Q: A tyrosine on a helix marks one end of the binding site on this DUF2867 domain-containing protein from Rhodobacterales. What surrounds it, and how does the binder meet it?

The target sequence: MEQVRLTPLPRTSKLWEKFAKGDFIDGYAVTCPLSAQEALQVGLALPSWAMTLLNIRNLILSPFGFKTRIDDGYADSIFPLDFQDENEVIVGTDDWHQDFRISVYKSKDTIHMSTWVHRHNLAGYIYLAAVMPFHILIVRDAMRRIARTTIAPAAQAQ

The starting minibinder, 94 residues long: QRRRRFRFSRRQRRILRRFRRFLRGLQRYFADTNPAVAAVFAAQAAFIELLLDGDEADADTYQSAHEYLYDQFDGFDAEDYAEFFAFFVFALAV

Computed backbone of the complex, before any changes:
């Protein structure tokens, strides 16, 4: 099983164009032959336990005006596309408490997944602090699934 | 003059203190039965304590907390993840 590791997102990623001082950004990496687009499809097709946690989050936070559903998700992910090129796909959305993006970036034989968060107010700071361990678990699981995948998702369709 | 500083209000600090107390309770609950899960709750409680000690939210604190929390999940199997998520999320929903 390939090991997921904390590794800074390469500075060539377009995600850095959104980064301002004070923002949160992380970086995870695995060795994987998939393209960035293939890896995003695998990683952000969340398993049922992760979807259940997001649904519980949505039930708790819906009365406070948090976005709870995005119908125009990209490549079976729950998030709309922001940017893509041959080496990178960035998805994500804006909300009143924070903006966030997830980048899946391919560099040589390595897939990177990074989350950028720009918090608008103290609700955004409290939210990120509260969900931090859940974020880590979801991204580690996504990266483990990417690392295990040896066949492109399009080739797996029937 | 610096207007980019974010300061938690008295109410927000009260919420954070209640959250920290809850996390420390979970840490004690798991201390003997699942020390790996207890360590995660201890780490998150420590993160909240650092936020309460400062006058403003700090991006470096979030980066450091992310790395520290990540390290606490080292060695978790699928059952450890499920136990952590189910209990923690269930308790927050109440």
């Amino acid at each position: 099983m390939e090991q997921v590791r904390l590794t800074p997102l390469p500075r060539t990623s377009k995600l850095w164009e959104k980064f301002a001082k004070g923002d949160f950004i992380d970086g995870y990496a695995v060795t994987c032959p998939l393209s960035a687009q293939e890896a995003l499809q695998v990683g952000l097709a969340l398993p049922s336990w992760a979807m259940t946690l997001l649904n519980i989050r949505n039930l708790i936070l819906s009365p406070f005006g948090f976005k709870t559903r995005i119908d125009d998700g990209y490549a079976d992910s729950i998030f709309p596309l922001d940017f893509q090129d041959e080496n990178e796909v960035i998805v994500g959305t804006d909300d009143w408490h924070q903006d966030f993006r997830i980048s899946v970036y391919k560099s040589k034989d390595t897939i990177h997944m990074s989350t950028w968060v720009h918090r608008h107010n103290l609700a955004g700071y409290i939210y990120l602090a509260a969900v931090m361990p859940f974020h880590i678990l979801i991204v580690r699981d996504a990266m483990r699934r990417i690392a295990r995948t040896t066949i492109a998702p399009a080739a797996q369709a029937q | 003059q610096r207007r980019r500083r974010f300061r938690f209000s008295r109410r927000q600090r009260r919420i954070l203190r209640r959250f920290r107390r809850f996390l420390r309770g979970l840490q004690r609950y798991f201390a003997d039965t699942n020390p790996a899960v207890a360590a995660v709750f201890a780490a998150q409680a420590a993160f909240i304590e650092l936020l309460l000690d400062g006058d403003e939210a700090d991006a470096d604190t979030y980066q450091s907390a992310h790395e520290y929390l990540y390290d606490q999940f080292d060695g978790f199997d699928a059952e450890d993840y499920a136990e952590f998520f189910a209990f923690f999320v269930f308790a927050l929903a109440v």

A: That is the target's Tyr125. Beyond it runs a largely nonpolar helical surface, including Ala129, Met132, Pro133 and Ile136, with Phe24 and Tyr28 alongside. The binder meets it with four helices and an N-terminal loop. All structures and binding changes here come from a prediction model, not from measurement. Each round edits the binder and is compared with the reference, the best design so far.

Q: Might the first variant, R7M with Y70L, be expected to bind more poorly?

A: Yes, far poorer binding is expected. Arg7, in the N-terminal loop, only grazes target Leu122. Tyr70, on helix 3, hydrogen-bonds to the backbone of target Val4 and lies against Leu6, Tyr28, Ile136 and Arg140. The variant cannot be placed reliably, perhaps because leucine has neither the hydroxyl nor the reach.

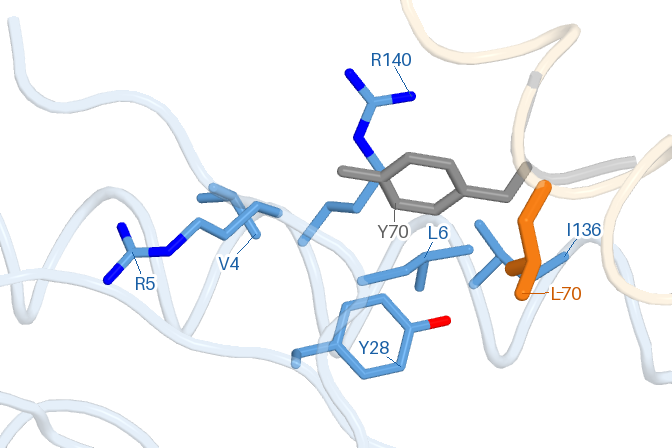
Y70L overlaid on the earlier pose near target Val4, Tyr28 and Arg140, with the old side chain gray, the new one orange and target residues blue. Dashes in these pictures mark polar contacts in a single prediction; the text follows the consensus of the predictions, so the two can differ.

Q: If Q12R, L69F and F85I were the only differences from the reference, would binding remain the same?

A: No, it is predicted to fall sharply. Gln12 on helix 1 touches target Leu122 and Ile126, Leu69 on helix 3 meets Met132, and Phe85 on helix 4 covers Trp49, Leu53, Phe134 and Leu137. Isoleucine may underfill that greasy patch, but no trustworthy pose emerges to show it.

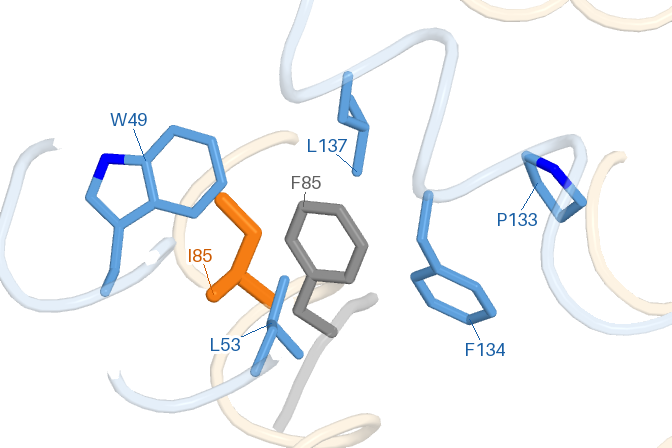
F85I beside target Trp49, Leu53, Phe134 and Leu137.

Q: Judge T33D, D60E and L69Y together: does binding drop?

A: Yes, the predicted drop is steep. Binder positions 33 and 60 make no lasting contact before or after. Tyr69 gives up leucine's packing on target Met132 and merely brushes Ile136. The binder shifts, and its Tyr62 loses a hydrogen bond to the target backbone. A hydroxyl may suit this nonpolar spot poorly.

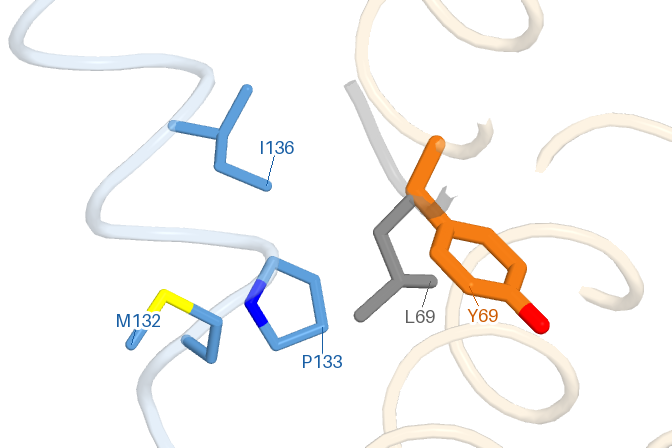
L69Y near target Met132, Pro133 and Ile136.

Q: Might F8N with F47Y be expected to weaken binding?

A: Yes, greatly, with no dependable pose predicted. The binder's loop residue Phe8 rests on target Leu122, and Phe47 on helix 2 rests on Ala129 and Met132. Both edits bring polar groups to hydrocarbon contacts, where shedding water could be costly.

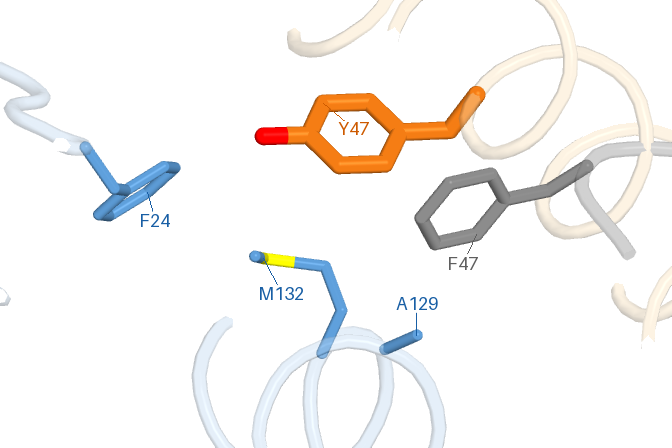
F47Y beside target Phe24, Ala129 and Met132.

Q: With only Y62S and F76L changed, would binding stay the same?

A: No, the computed binding is much weaker. Tyr62 on helix 3 contacts target Phe24, Arg119, Tyr125, Leu128 and Ala129, and hydrogen-bonds to Tyr125's backbone. Serine is too small to span that area. Phe76, in a loop, has no steady contact, so Y62S is the likelier cause, though the variant's position is unresolved.

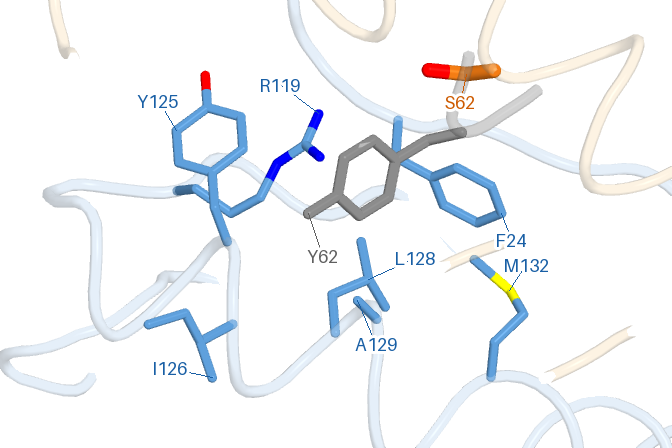
Y62S overlaid on the earlier pose among target Phe24, Arg119, Tyr125 and Leu128.

Q: Judge Q44L with F84V: does binding fall?

A: Yes, it falls a long way in the prediction. Gln44 on helix 2 hydrogen-bonds to the backbone of target Ala129 and Ala130, which leucine's side chain cannot do. Phe84 on helix 4 covers Pro133, Phe134 and Leu137, a wide area for valine. Either loss could explain why no convincing complex forms.

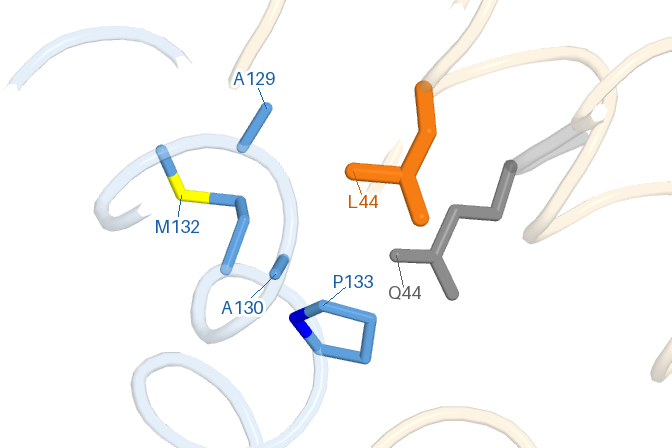
Q44L near target Ala129, Ala130 and Pro133.

Q: Might A59D with F73H be expected to bind less well?

A: Yes, much less well, and the modelled placement is uncertain. Both sit on helix 3, Ala59 against target Gly22 and Phe73 against Pro133, Ile136 and Leu137. A charge in the first spot or a smaller, polar ring in the second could disrupt the packing.

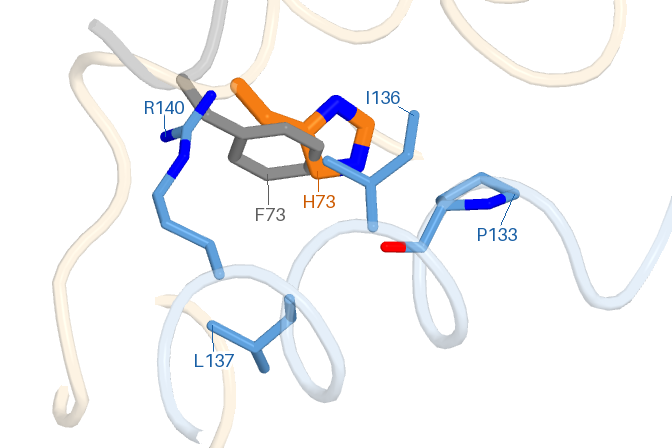
F73H beside target Pro133, Ile136, Leu137 and Arg140.

Q: If F8L, H66E and L69F were the only differences, would binding be unchanged?

A: No, a large decrease is predicted, with no reliable pose. Phe8 and Leu69 ordinarily touch target Leu122 and Met132, respectively. His66, midway along helix 3, hydrogen-bonds to target Asp26 and Tyr28. Glutamate there would face Asp26's negative charge, so repulsion is plausible.

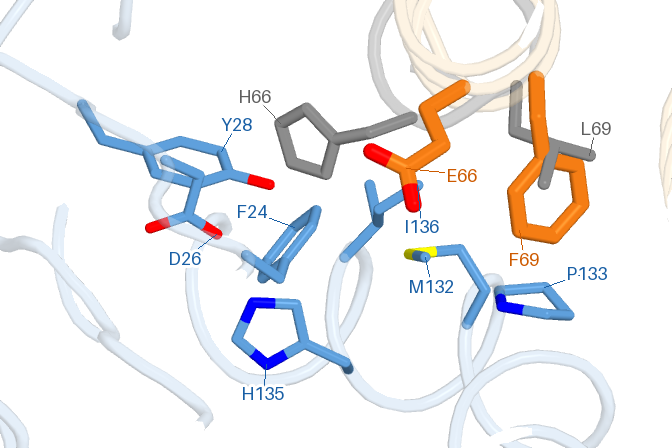
H66E and L69F overlaid on the earlier pose near target Asp26, Tyr28 and Met132.

Q: Judge L51E with E67Q: does binding drop?

A: No, predicted binding climbs, and this becomes the reference. Leu51 on helix 2 hardly reaches target Ala129, whereas Glu51 forms a salt bridge with Arg119 and leans on Tyr125. Gln67 on helix 3 keeps glutamate's contact with target Leu6. The pose moves, bringing binder Ile15 and Leu16 onto Leu122 and taking Tyr62 off Tyr125. The new charge pair probably helps, though neither edit appears alone.

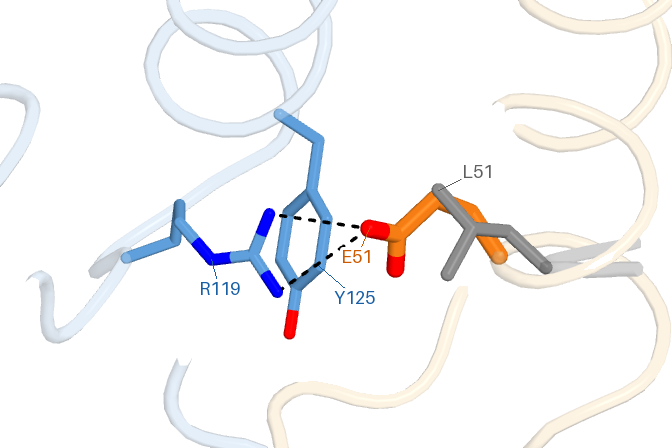
L51E with target Arg119 and Tyr125, the old binder overlaid on the new pose.

Q: Might F8L with F47Q be expected to bind more poorly than this new reference?

A: Yes, far poorer binding is expected. Leu8 keeps target Tyr125 but lets go of Leu122. Phe47 covers target Phe24, Ala129 and Met132, while Gln47 only skims Met132, and binder Gln44 loses its bond to Ala130. As with F47Y, added polarity may be unwelcome here.

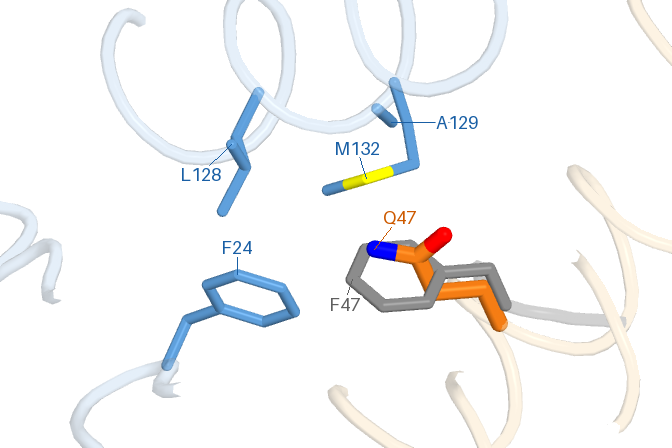
F47Q among target Phe24, Leu128, Ala129 and Met132.

Q: With just F6H, F8L and H66Q changed, would binding remain the same?

A: No, it is predicted to increase, and all three edits carry forward. In the loop, His6 keeps target Tyr125 but releases His120 and Asn121. Leu8 adds Asn121 to Leu122 and Tyr125, and neighbouring Arg7 gains a hydrogen bond to target Arg119's backbone. Gln66 retains the bond to Tyr28 and, being neutral, should not repel Asp26. The credit cannot be divided, but F8L is evidently tolerable in this company.

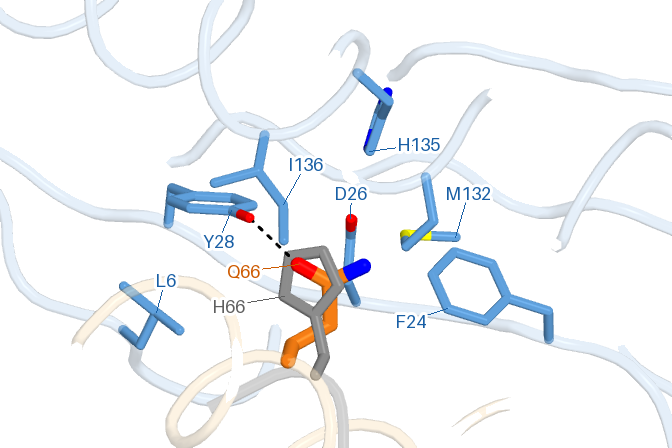
H66Q near target Phe24, Asp26, Tyr28 and Ile136.

Q: Judge Q27A with Y81F: does binding decline?

A: No, it holds about steady in the model, and the reference stays. Binder position 27, on helix 1, has no stable contact either way. Phe81 on helix 4 still meets target Leu137 but lacks tyrosine's hydrogen bond to Arg140. That bond seems dispensable, as do binder Arg7's contacts with Arg119 and His120, which also disappear.

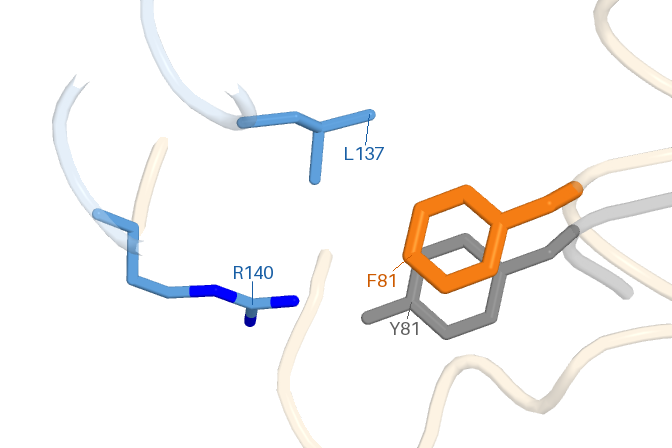
Y81F beside target Leu137 and Arg140.

Q: Might I48Y with E51D be expected to weaken binding?

A: Yes, a large loss is expected. On helix 2, Tyr48 keeps isoleucine's contact with target Ala129 and adds a hydrogen bond to Ile126's backbone. Asp51 preserves the Arg119 salt bridge and Tyr125 contact. These contacts do not explain the loss, although binder His6, Arg7 and Leu8 each lose a partner, suggesting a displaced loop.

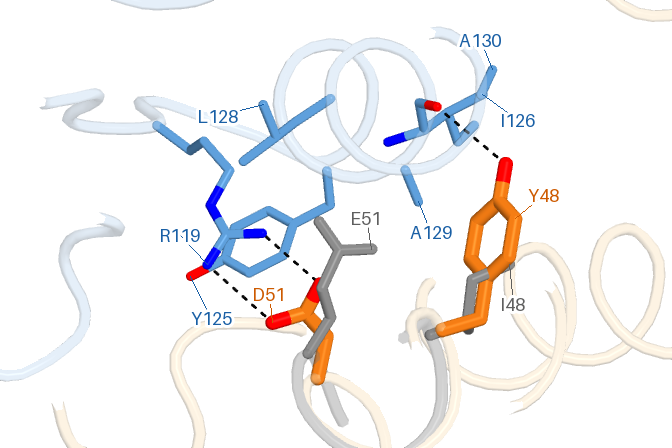
E51D and I48Y near target Arg119, Tyr125, Ile126 and Ala129.

Q: If R7V, F19Y and E51R were the only differences, would binding hold?

A: No, predicted binding collapses, and the docking is unreliable. Valine cannot make Arg7's side-chain hydrogen bonds near target His118 and Arg119. Tyr19 on helix 1 brings a hydroxyl to where phenylalanine meets Ile126, Ala129 and Ala130. Arg51 replaces the partner of target Arg119 with a like charge, a likely source of repulsion.

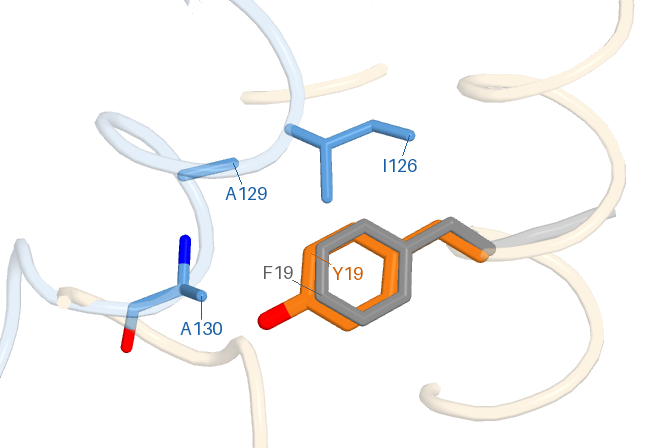
F19Y overlaid on the earlier pose beside target Ile126, Ala129 and Ala130.

Q: Judge I48L, D55W and F73Y: does binding drop?

A: Yes, heavily, according to the prediction. Leu48 still touches target Ala129. In a binder loop, Trp55 loses aspartate's contact with target Lys21, and the negative charge that suits a lysine. Tyr73 keeps Pro133 and Ile136 but loses Leu137. The pose shifts, and no single edit can be blamed.

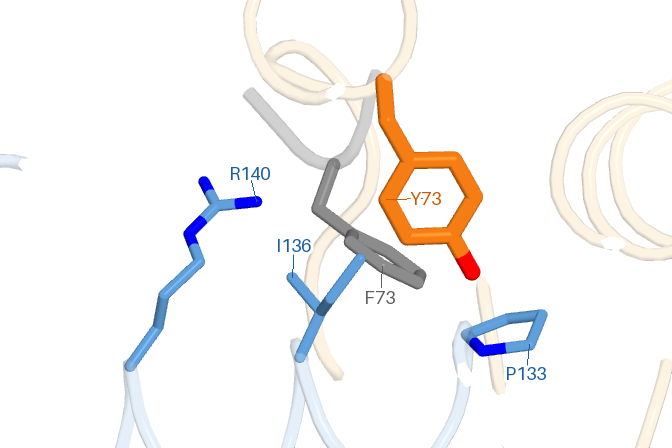
F73Y near target Pro133, Ile136 and Arg140, the old binder overlaid on the new pose.

Q: Might Q12V with Q44V be expected to bind worse?

A: Yes, much worse binding is expected. Val12 keeps target Leu122 and adds Tyr125, but Val44 loses both backbone hydrogen bonds, to Ala129 and Ala130, and scarcely reaches Pro133. Together with the Q44L round, this suggests that glutamine's amide anchors helix 2.

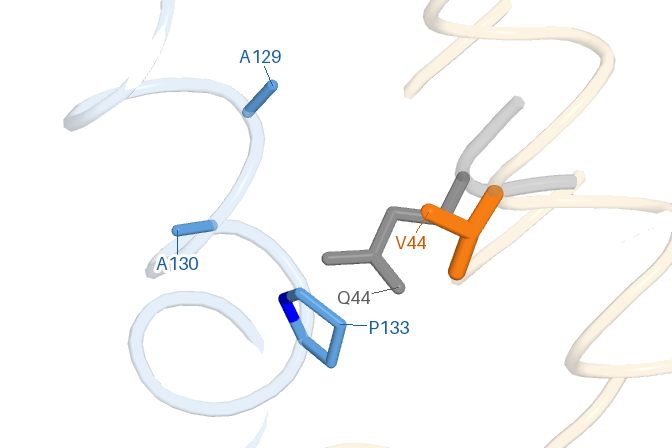
Q44V near target Ala129, Ala130 and Pro133.

Q: With only F19L, L69F and V89T changed, would binding remain the same?

A: Yes, roughly the same in the model, so the reference stands. Leu19 keeps target Ile126 but loses Ala129 and Ala130. Phe69 keeps Ile136 but loses Met132 and Pro133. Thr89 on helix 4 just brushes Ile56, where valine packs against Ile56 and Phe134. A shifted pose may compensate, as binder Leu16 gains Leu122 and Val40 gains Phe134. L69F therefore need not be what hurt the earlier variants containing it.

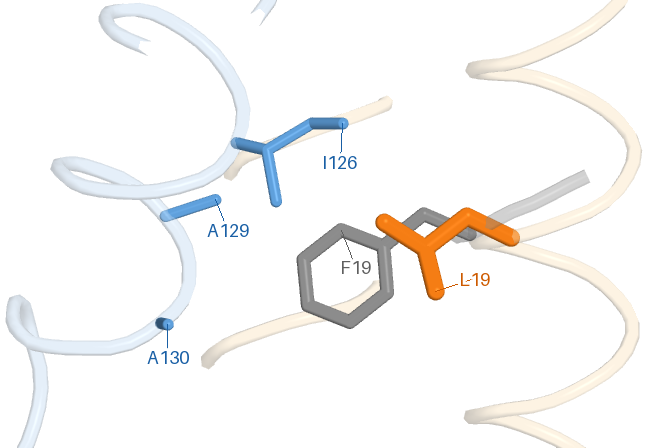
F19L beside target Ile126, Ala129 and Ala130.

Q: Judge F47M, A59L and Y70R: does binding fall?

A: Yes, the computed fall is large, with no credible arrangement. Methionine removes the ring lying on target Phe24, Leu128, Ala129 and Met132. Leucine may crowd the spot where Ala59 meets target Trp16 and Phe19. Arg70 trades another well-packed ring for a positive charge beside target Arg140. Any of these could contribute.

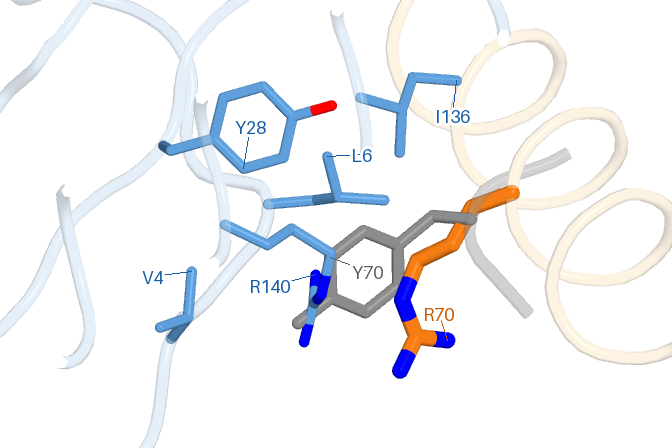
Y70R among target Val4, Leu6, Tyr28, Ile136 and Arg140.

Q: Which design is best overall?

A: The one carrying L51E and E67Q plus F6H, F8L and H66Q. It has a confidently modelled interface and is predicted to bind far better than the start.

Its sequence: QRRRRHRLSRRQRRILRRFRRFLRGLQRYFADTNPAVAAVFAAQAAFIELELDGDEADADTYQSAQQYLYDQFDGFDAEDYAEFFAFFVFALAV

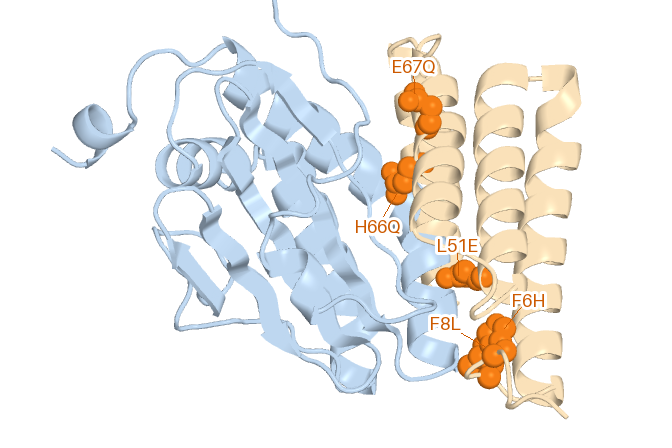
The final complex, with the target pale blue, the binder pale orange and side chains that differ from the start as orange spheres.

Q: What does this target want from a binder?

A: The predictions favor aromatic rings over its nonpolar surface: binder Phe47 on target Ala129 and Met132, Tyr62 on Phe24, Tyr70 between Leu6 and Arg140, and Phe73, Phe84 and Phe85 around Pro133, Phe134 and Leu137. They also favor polar groups with specific partners: binder Gln44 for the target backbone at Ala129 and Ala130, Glu51 for Arg119, and a neutral hydrogen-bonding residue such as Gln66 for Tyr28. Binder positions 8, 19, 69, 81 and 89 allow some variation.

They disfavor shrinking those rings or making them more polar, enlarging binder Ala59, removing the amide at 44, and facing target Asp26, Arg119 or Arg140 with a like charge. Because the edits come in groups, each preference remains an inference.